# Designing a minibinder against 7-carboxy-7-deazaguanine synthase

How do you cover a greasy helix and satisfy an exposed strand edge when charged side chains border both? That is the problem posed by this site on an actinomycete 7-carboxy-7-deazaguanine synthase, whose sequence here may represent a single domain. All structures and outcomes below are computed predictions, not laboratory measurements.

Target sequence: MVTGGEPLLQRDGLAELVASLATMGKRVEIETNGTLVPGPALAASTAQFNVGVKLANSGMREDRRVRPDVIRTFAEMTACVWKFVVRDLADLDEISALEARFGLAPIWVMPEGTDTESTLAVMRSLADEVLARGWYLTPRLHILLWGDVRGR

Starting binder, 67 residues: SDTVIITGDEDAEEDAPDGVAVIPLGRDVSSPRSIARFERAAERLSDGDPDAYRRLLAIFEAFPRKQ

Structure prediction before any mutation:
């Protein structure tokens, strides 16, 4: 049913971990694909949810990546940021549709790319339109500086 | 002071900016790779405090595990 790593699959253990980190004075952010709700304990202890709903460019079926009830739950939270990985204008149009449907804010757009050159090319081609739509544009910093070096 | 990012990206790099720690929580938290990655993150986050380190490890060990 679920593929890849999704931290909210470990919700109960994660709630205890985040609470402990917060007691140590850490500010905790959770990256999630927006398919599972965090529950009240985790929502209370997490400083920010970075919600990266997968777009059609992921190749995932829409019913697996767009969960309206879950997205609405996150959209009602004040500590939520929406992050999207994009390649082209069609991806931006898809984000606009999600934004209009669910009232998403704030929105951060990240270029898809595996190296400095491809990342910069996407950023250059899309920057004006991203900003015109009222969104933020950020590189994936480690790829921009060092390329896609896998830590193993 | 420090920010901790918990991510499902099993290939997440430890090369986060200063003041940021990354905890990658993969699909199988009981794998040797997951344990080793969490141990390294806990070591960084505890910053030389052995009680903090042990508390973090105990919490991770209590995550549901399969034999």

The binder's first strand pairs with the target's Arg27 to Glu31, while its second and third helices cover the target helix carrying Leu17 and Leu21. Each trial mutates the running best, initially this starting design, and is compared with it.

## Trial 1: I5R, L45I, F63L

With I5R, L45I and F63L, the design ranks lower. Binder Arg5 forms salt bridges with target Glu29 and Glu31, but sits near the like-charged Lys83. Binder Ile45 trades target Lys26 for Leu21 and Met24. In the third helix, Leu63 keeps target Gly13 but loses Gln10 and Leu17. Repulsion or the missing ring could outweigh the gains.

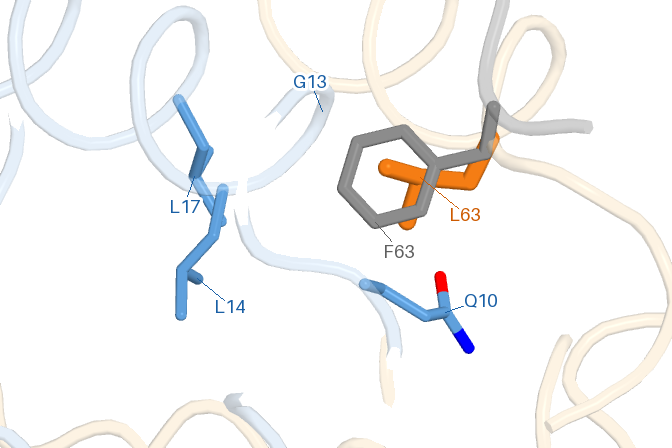
F63L beside target Gln10, Gly13 and Leu17, with the old side chain gray, the new one orange and target residues blue. In every panel, a dashed line is a polar contact in that particular model; some don't hold up in repeat predictions, and the text doesn't count them.

## Trial 2: I6S, L45A, F63W

The modelled interface deteriorates sharply with I6S, L45A and F63W. No reliable pose emerges, so the new contacts are unknown. Binder Ile6 had nestled among target Pro7, Leu14, Val28 and Ile30, where a hydroxyl may be unwelcome, but shrinking Leu45 or enlarging Phe63 could also be responsible.

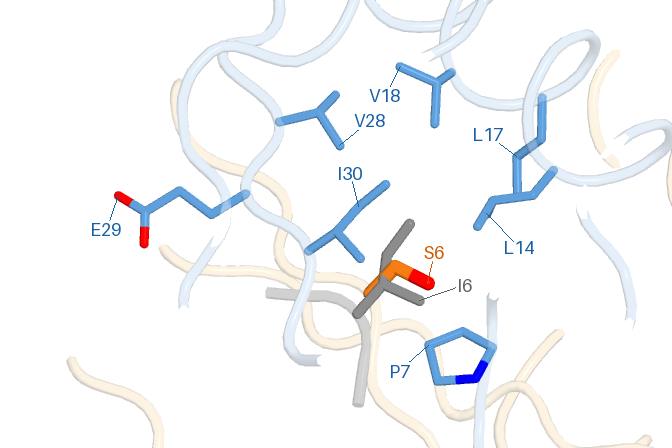
I6S with target Pro7, Leu14, Val28 and Ile30.

## Trial 3: T3V, D11E, L56P

T3V, D11E and L56P give a design predicted to bind more weakly. Binder Val3 contacts target Arg27 instead of Glu29, and Glu11 loses a faint touch on target Arg150. Binder Pro56 still meets target Leu21 and Met24, but proline lacks a backbone NH and may strain the third helix.

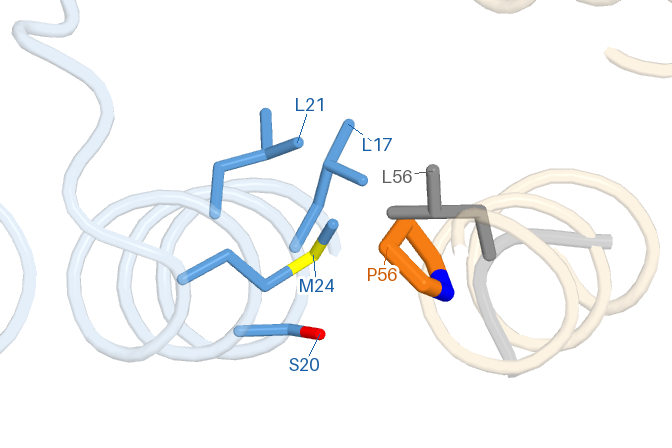
L56P with target Leu21 and Met24.

## Trial 4: I5L, L57V, K66R

The modelled interface improves with I5L, L57V and K66R, making this the running best. Binder Leu5 lies against target Glu29 as well as Glu31. Where Lys66 had no lasting contact, Arg66 forms a salt bridge with target Glu16 and hydrogen-bonds to the Asp12 backbone, plausibly anchoring the binder's third helix. Position 57 stays off the interface. No mutation is tested alone, so the credit is shared.

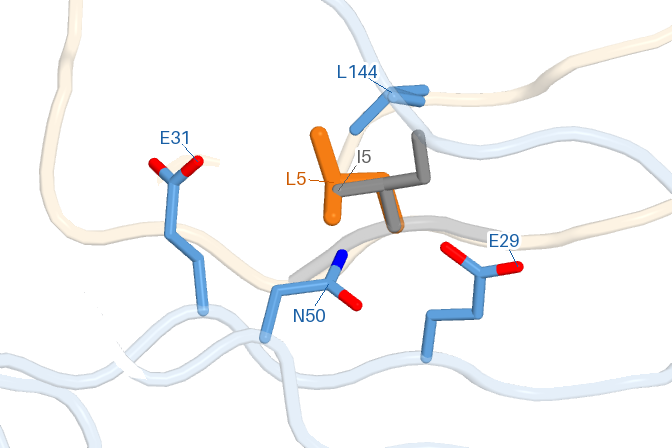
I5L with target Glu29 and Glu31.

## Trial 5: I6V, L45W

Combining I6V and L45W ranks far lower. Binder Val6 preserves the strand pairing and loses only target Val28. Binder Trp45 adds target Leu21, yet elsewhere the binder's Phe63 loses target Leu17. The bulky indole may disturb how the helices sit, though the contacts do not establish that.

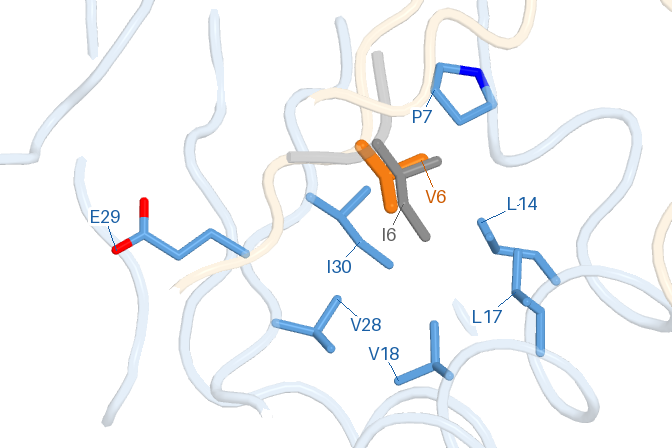
I6V with target Pro7, Leu14, Val28 and Ile30.

## Trial 6: L56I, I59Q, R66Q

Predicted binding is much weaker after L56I, I59Q and R66Q. All three lie in the binder's third helix: Ile56 loses target Leu21, Gln59 loses target Glu16, and neutral Gln66 gives up the salt bridge. Gln59 also puts a polar amide against the target's greasy Leu17, probably a poor match.

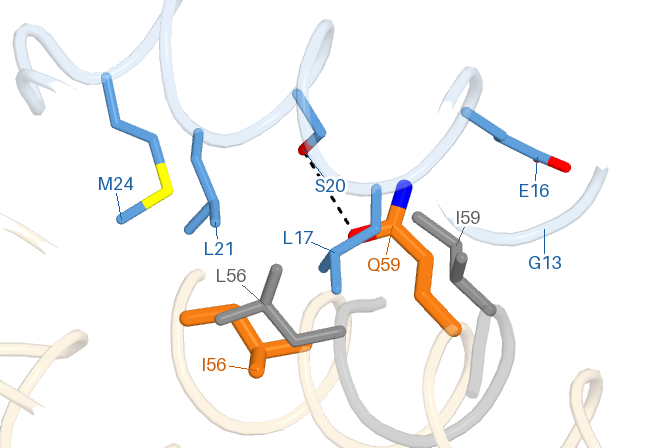
I59Q and L56I with target Glu16, Leu17, Leu21 and Met24.

## Trial 7: D9Y, R27L, L56P

D9Y, R27L and L56P send the design far lower in the ranking, with no dependable pose. Binder Asp9 had no stable contact to lose. Leucine cannot reproduce the side-chain hydrogen bonding available to binder Arg27, which had bonded to the target's Gly4 backbone, and Pro56 again threatens a helix. The cause remains unresolved.

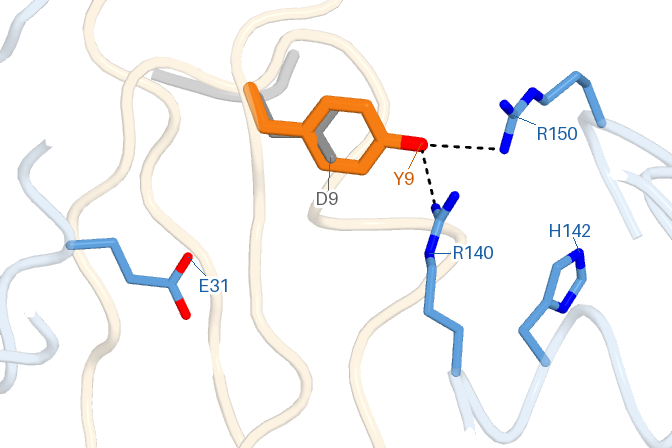
D9Y with target Glu31, Arg140, His142 and Arg150.

## Trial 8: I6Y, I23M, R27S

With I6Y, I23M and R27S, the modelled interface deteriorates severely, and the binder cannot be placed with confidence. Tyrosine may be too large or polar for the target hollow around Leu14 and Val28. However, binder Arg27 is also gone, and Met23 replaces a strand residue that grazed target Leu17 and Leu21.

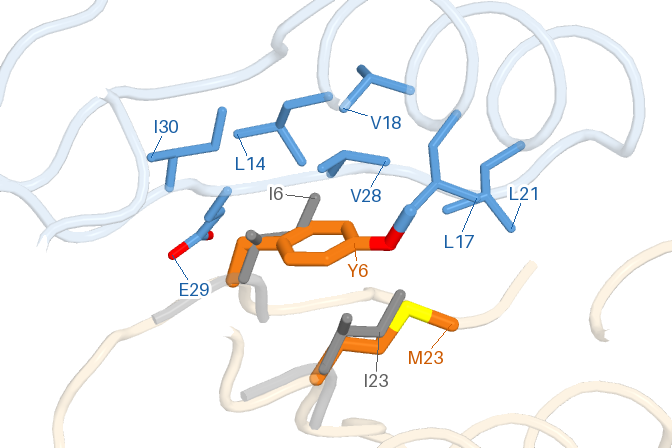
I6Y and I23M with target Leu14, Leu17, Leu21 and Val28.

## Trial 9: V29L, F63M, R66A

The V29L, F63M and R66A variant is predicted to bind more weakly. Binder Leu29 keeps the loop's contact with target Gln10. Met63 retains target Gly13 and Leu17 but loses Gln10 and Leu14, suggesting that a flexible chain covers less than the flat ring. Binder Ala66 cannot pair with target Glu16.

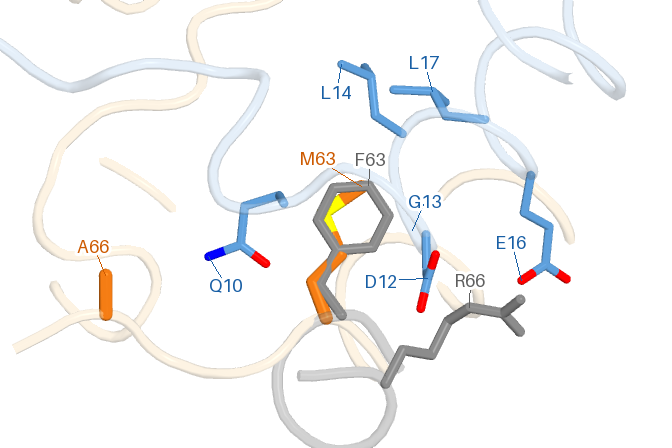
F63M and R66A with target Gln10, Asp12, Leu14 and Glu16.

## Trial 10: P24W, L45I

P24W with L45I ranks higher and becomes the running best. In the binder's second helix, Ile45 keeps target Lys26 and adds Leu21 and Met24, a good nonpolar match. Binder Ala52 also reaches target Met24. Trp24 makes no lasting target contact, but replacing a strand proline could help the fold. L45I also appeared in the lower-ranked trial 1, so its companions evidently matter.

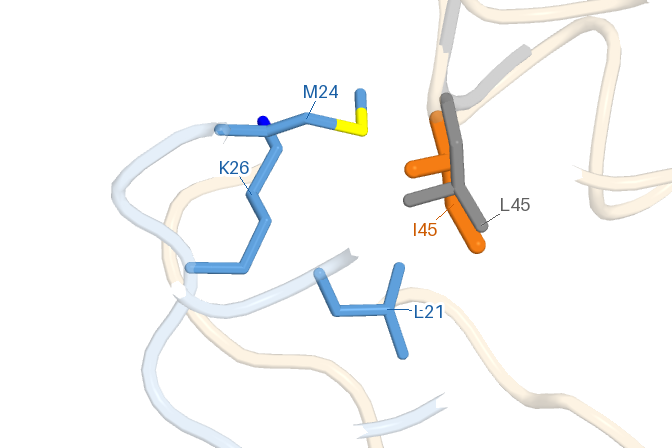
L45I with target Leu21, Met24 and Lys26.

## Trial 11: L25I, I59V

L25I and I59V leave the ranking essentially unchanged, so neither is kept. Binder Ile25, on the second strand, still contacts target Pro7, Gln10 and Leu14, while Val59 still meets target Glu16 and Leu17. Both spots appear to tolerate modest aliphatic changes.

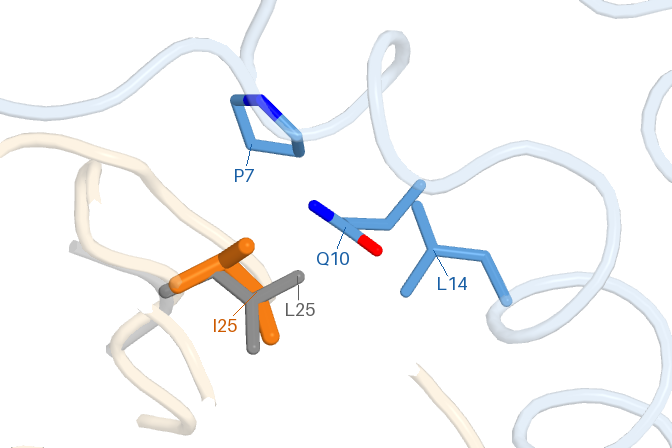
L25I with target Pro7, Gln10 and Leu14.

## Trial 12: F63Y, Q67P

The modelled interface deteriorates with F63Y and Q67P. Binder Tyr63 loses target Leu17, and Pro67 removes the tail's hydrogen bond to target Gln10. Binder Leu25 also loses target Pro7 and Leu14, perhaps because the added hydroxyl disturbs nearby packing.

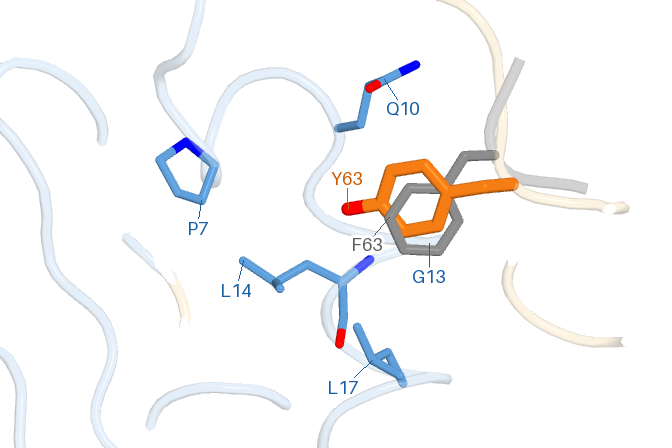
F63Y with target Gln10, Gly13, Leu14 and Leu17.

## Trial 13: L25M, G26D, I45R

L25M, G26D and I45R are together predicted to bind far more weakly. Binder Met25 keeps its packing partners and takes over from Gly8 in bonding to the target's Gly5 backbone, while Asp26 only skims the target. The likelier problem is binder Arg45, which abandons target Leu21 and Met24 and carries a positive charge beside Lys26.

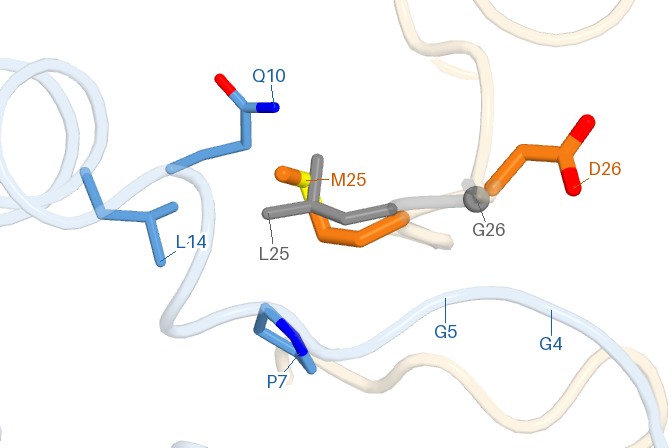
L25M and G26D with target Gly4, Gly5, Pro7 and Leu14.

## Trial 14: S46G, F63A, R66L

The ranking falls steeply with S46G, F63A and R66L. Binder Ala63 merely brushes target Gly13, vacating the surface the ring covered, and Leu66 loses target Asp12 and Glu16. Position 46 remains marginal to the interface, though glycine may loosen the binder's second helix.

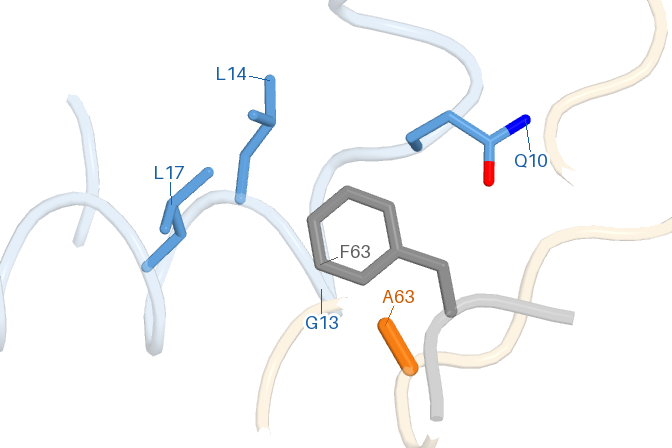
F63A with target Gln10, Gly13, Leu14 and Leu17.

## Trial 15: D2L, V4L

After D2L and V4L, the design ranks much lower and adopts a different pose. Binder Asp2 and Val4 had paired through their backbones with the target strand at Arg27 and Glu29. Both leucines now contact target Leu141 instead. Added hydrophobicity may favor this competing patch, or Leu4 may fit poorly where valine sat.

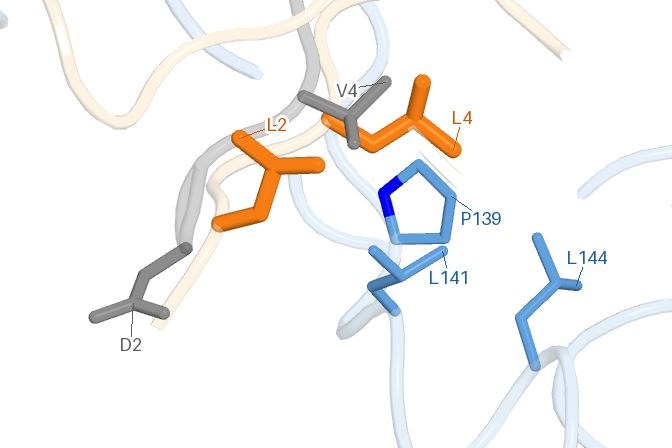
V4L and D2L near target Pro139 and Leu141, with the old binder laid onto the new pose.

## Trial 16: D15Q, D51A

Predicted binding holds about steady with D15Q and D51A, and the running best stays. In the first helix, binder Gln15 gives up a salt bridge with target Arg140 and a hydrogen bond to the His142 backbone, suggesting that these contribute little. Binder position 51 is away from the interface in both versions.

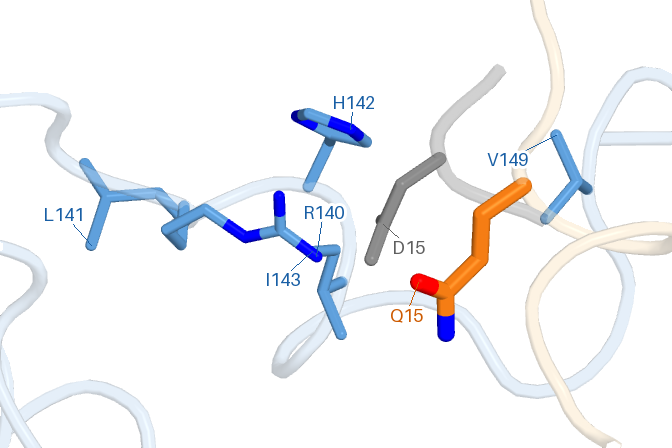
D15Q with target Arg140 and His142.

## Trial 17: I6L, R27Y

I6L plus R27Y ranks about level and is not carried forward. Binder Leu6 keeps the strand pairing and target Val28 and Ile30, but loses Pro7 and Leu14. Binder Tyr27 lies against target Gly4, Gly5 and Leu9, which might compensate.

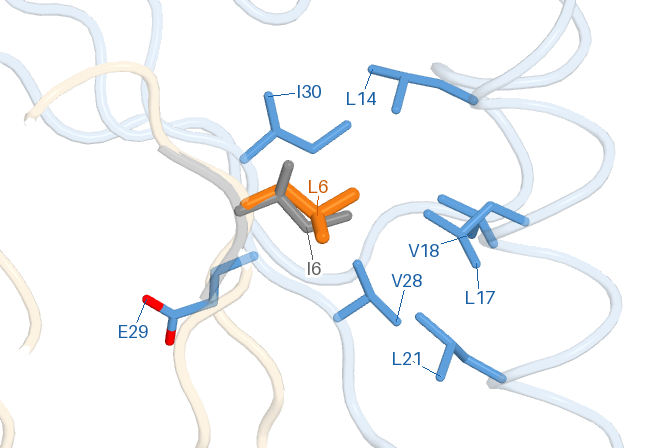
I6L with target Leu14, Val28 and Ile30.

## Trial 18: I6A, E14Q

The modelled interface is about as good with I6A and E14Q, leaving the running best in place. Binder Gln14 shifts from target Arg150 to His142. Binder Ala6 loses its side-chain packing but retains the backbone bonds to target Glu29 and Glu31. Pairing therefore seems more important here than filling the hollow, which points suspicion in trial 5 toward Trp45.

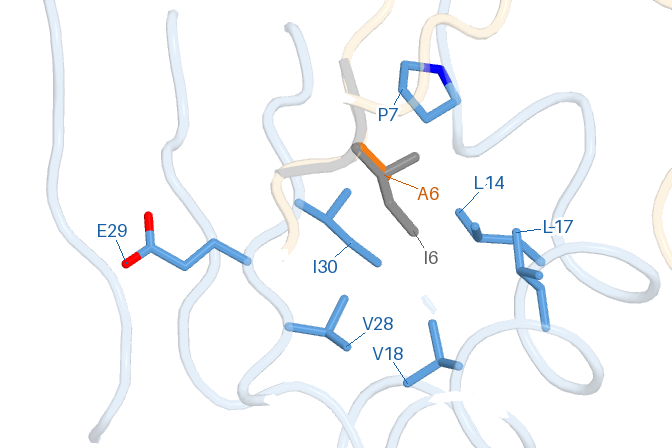
I6A with target Leu14, Val28, Glu29 and Ile30.

## Trial 19: I6E, A52R, R66N

I6E, A52R and R66N rank far lower, and the pose shifts. Binder Glu6 loses even its backbone pairing, plausibly because a carboxylate is costly to bury among nonpolar residues. Binder Arg52 hydrogen-bonds to the target's Met24 backbone but approaches the positive Lys26, and Asn66 loses the salt bridge to target Glu16.

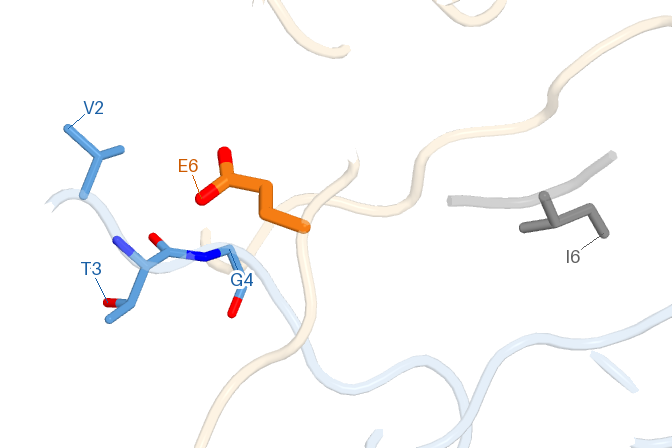
I6E near target Val2, Thr3 and Gly4, with the old binder laid onto the new pose.

## What the predictions favor

The overall best is the trial 10 design, carrying I5L, P24W, L45I, L57V and K66R. It ranks far higher than the start, and its predicted interface is confident.

Final sequence: SDTVLITGDEDAEEDAPDGVAVIWLGRDVSSPRSIARFERAAERISDGDPDAYRRLVAIFEAFPRRQ

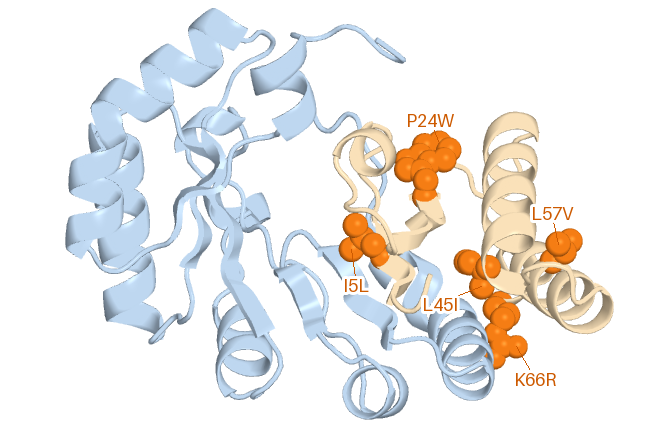
The whole final complex, with the target pale blue, the binder pale orange and side chains that differ from the start as orange spheres.

The predictions favor a binder strand whose positions 2, 4 and 6 pair with the target's Arg27, Glu29 and Glu31 backbone. Keep binder Asp2, Val4 and Leu5, and make position 6 aliphatic: isoleucine, leucine and alanine all appear in designs that hold their rank.

Over the target helix, they favor binder Ile45 and Leu56 against Leu21 and Met24, isoleucine or valine at 59 against Leu17, and leucine or isoleucine at 25 against Pro7 and Leu14. Binder Phe63 covers target Gln10, Gly13, Leu14 and Leu17, and Arg66 pairs with target Glu16. Every variant replacing either ranks lower, although always alongside other mutations. The salt bridge to target Arg140 looks optional.

With the same caveat, avoid polar or charged side chains at binder position 6, tryptophan at 45, proline at 56, paired leucines at 2 and 4, and new positive charges near target Lys26 or Lys83.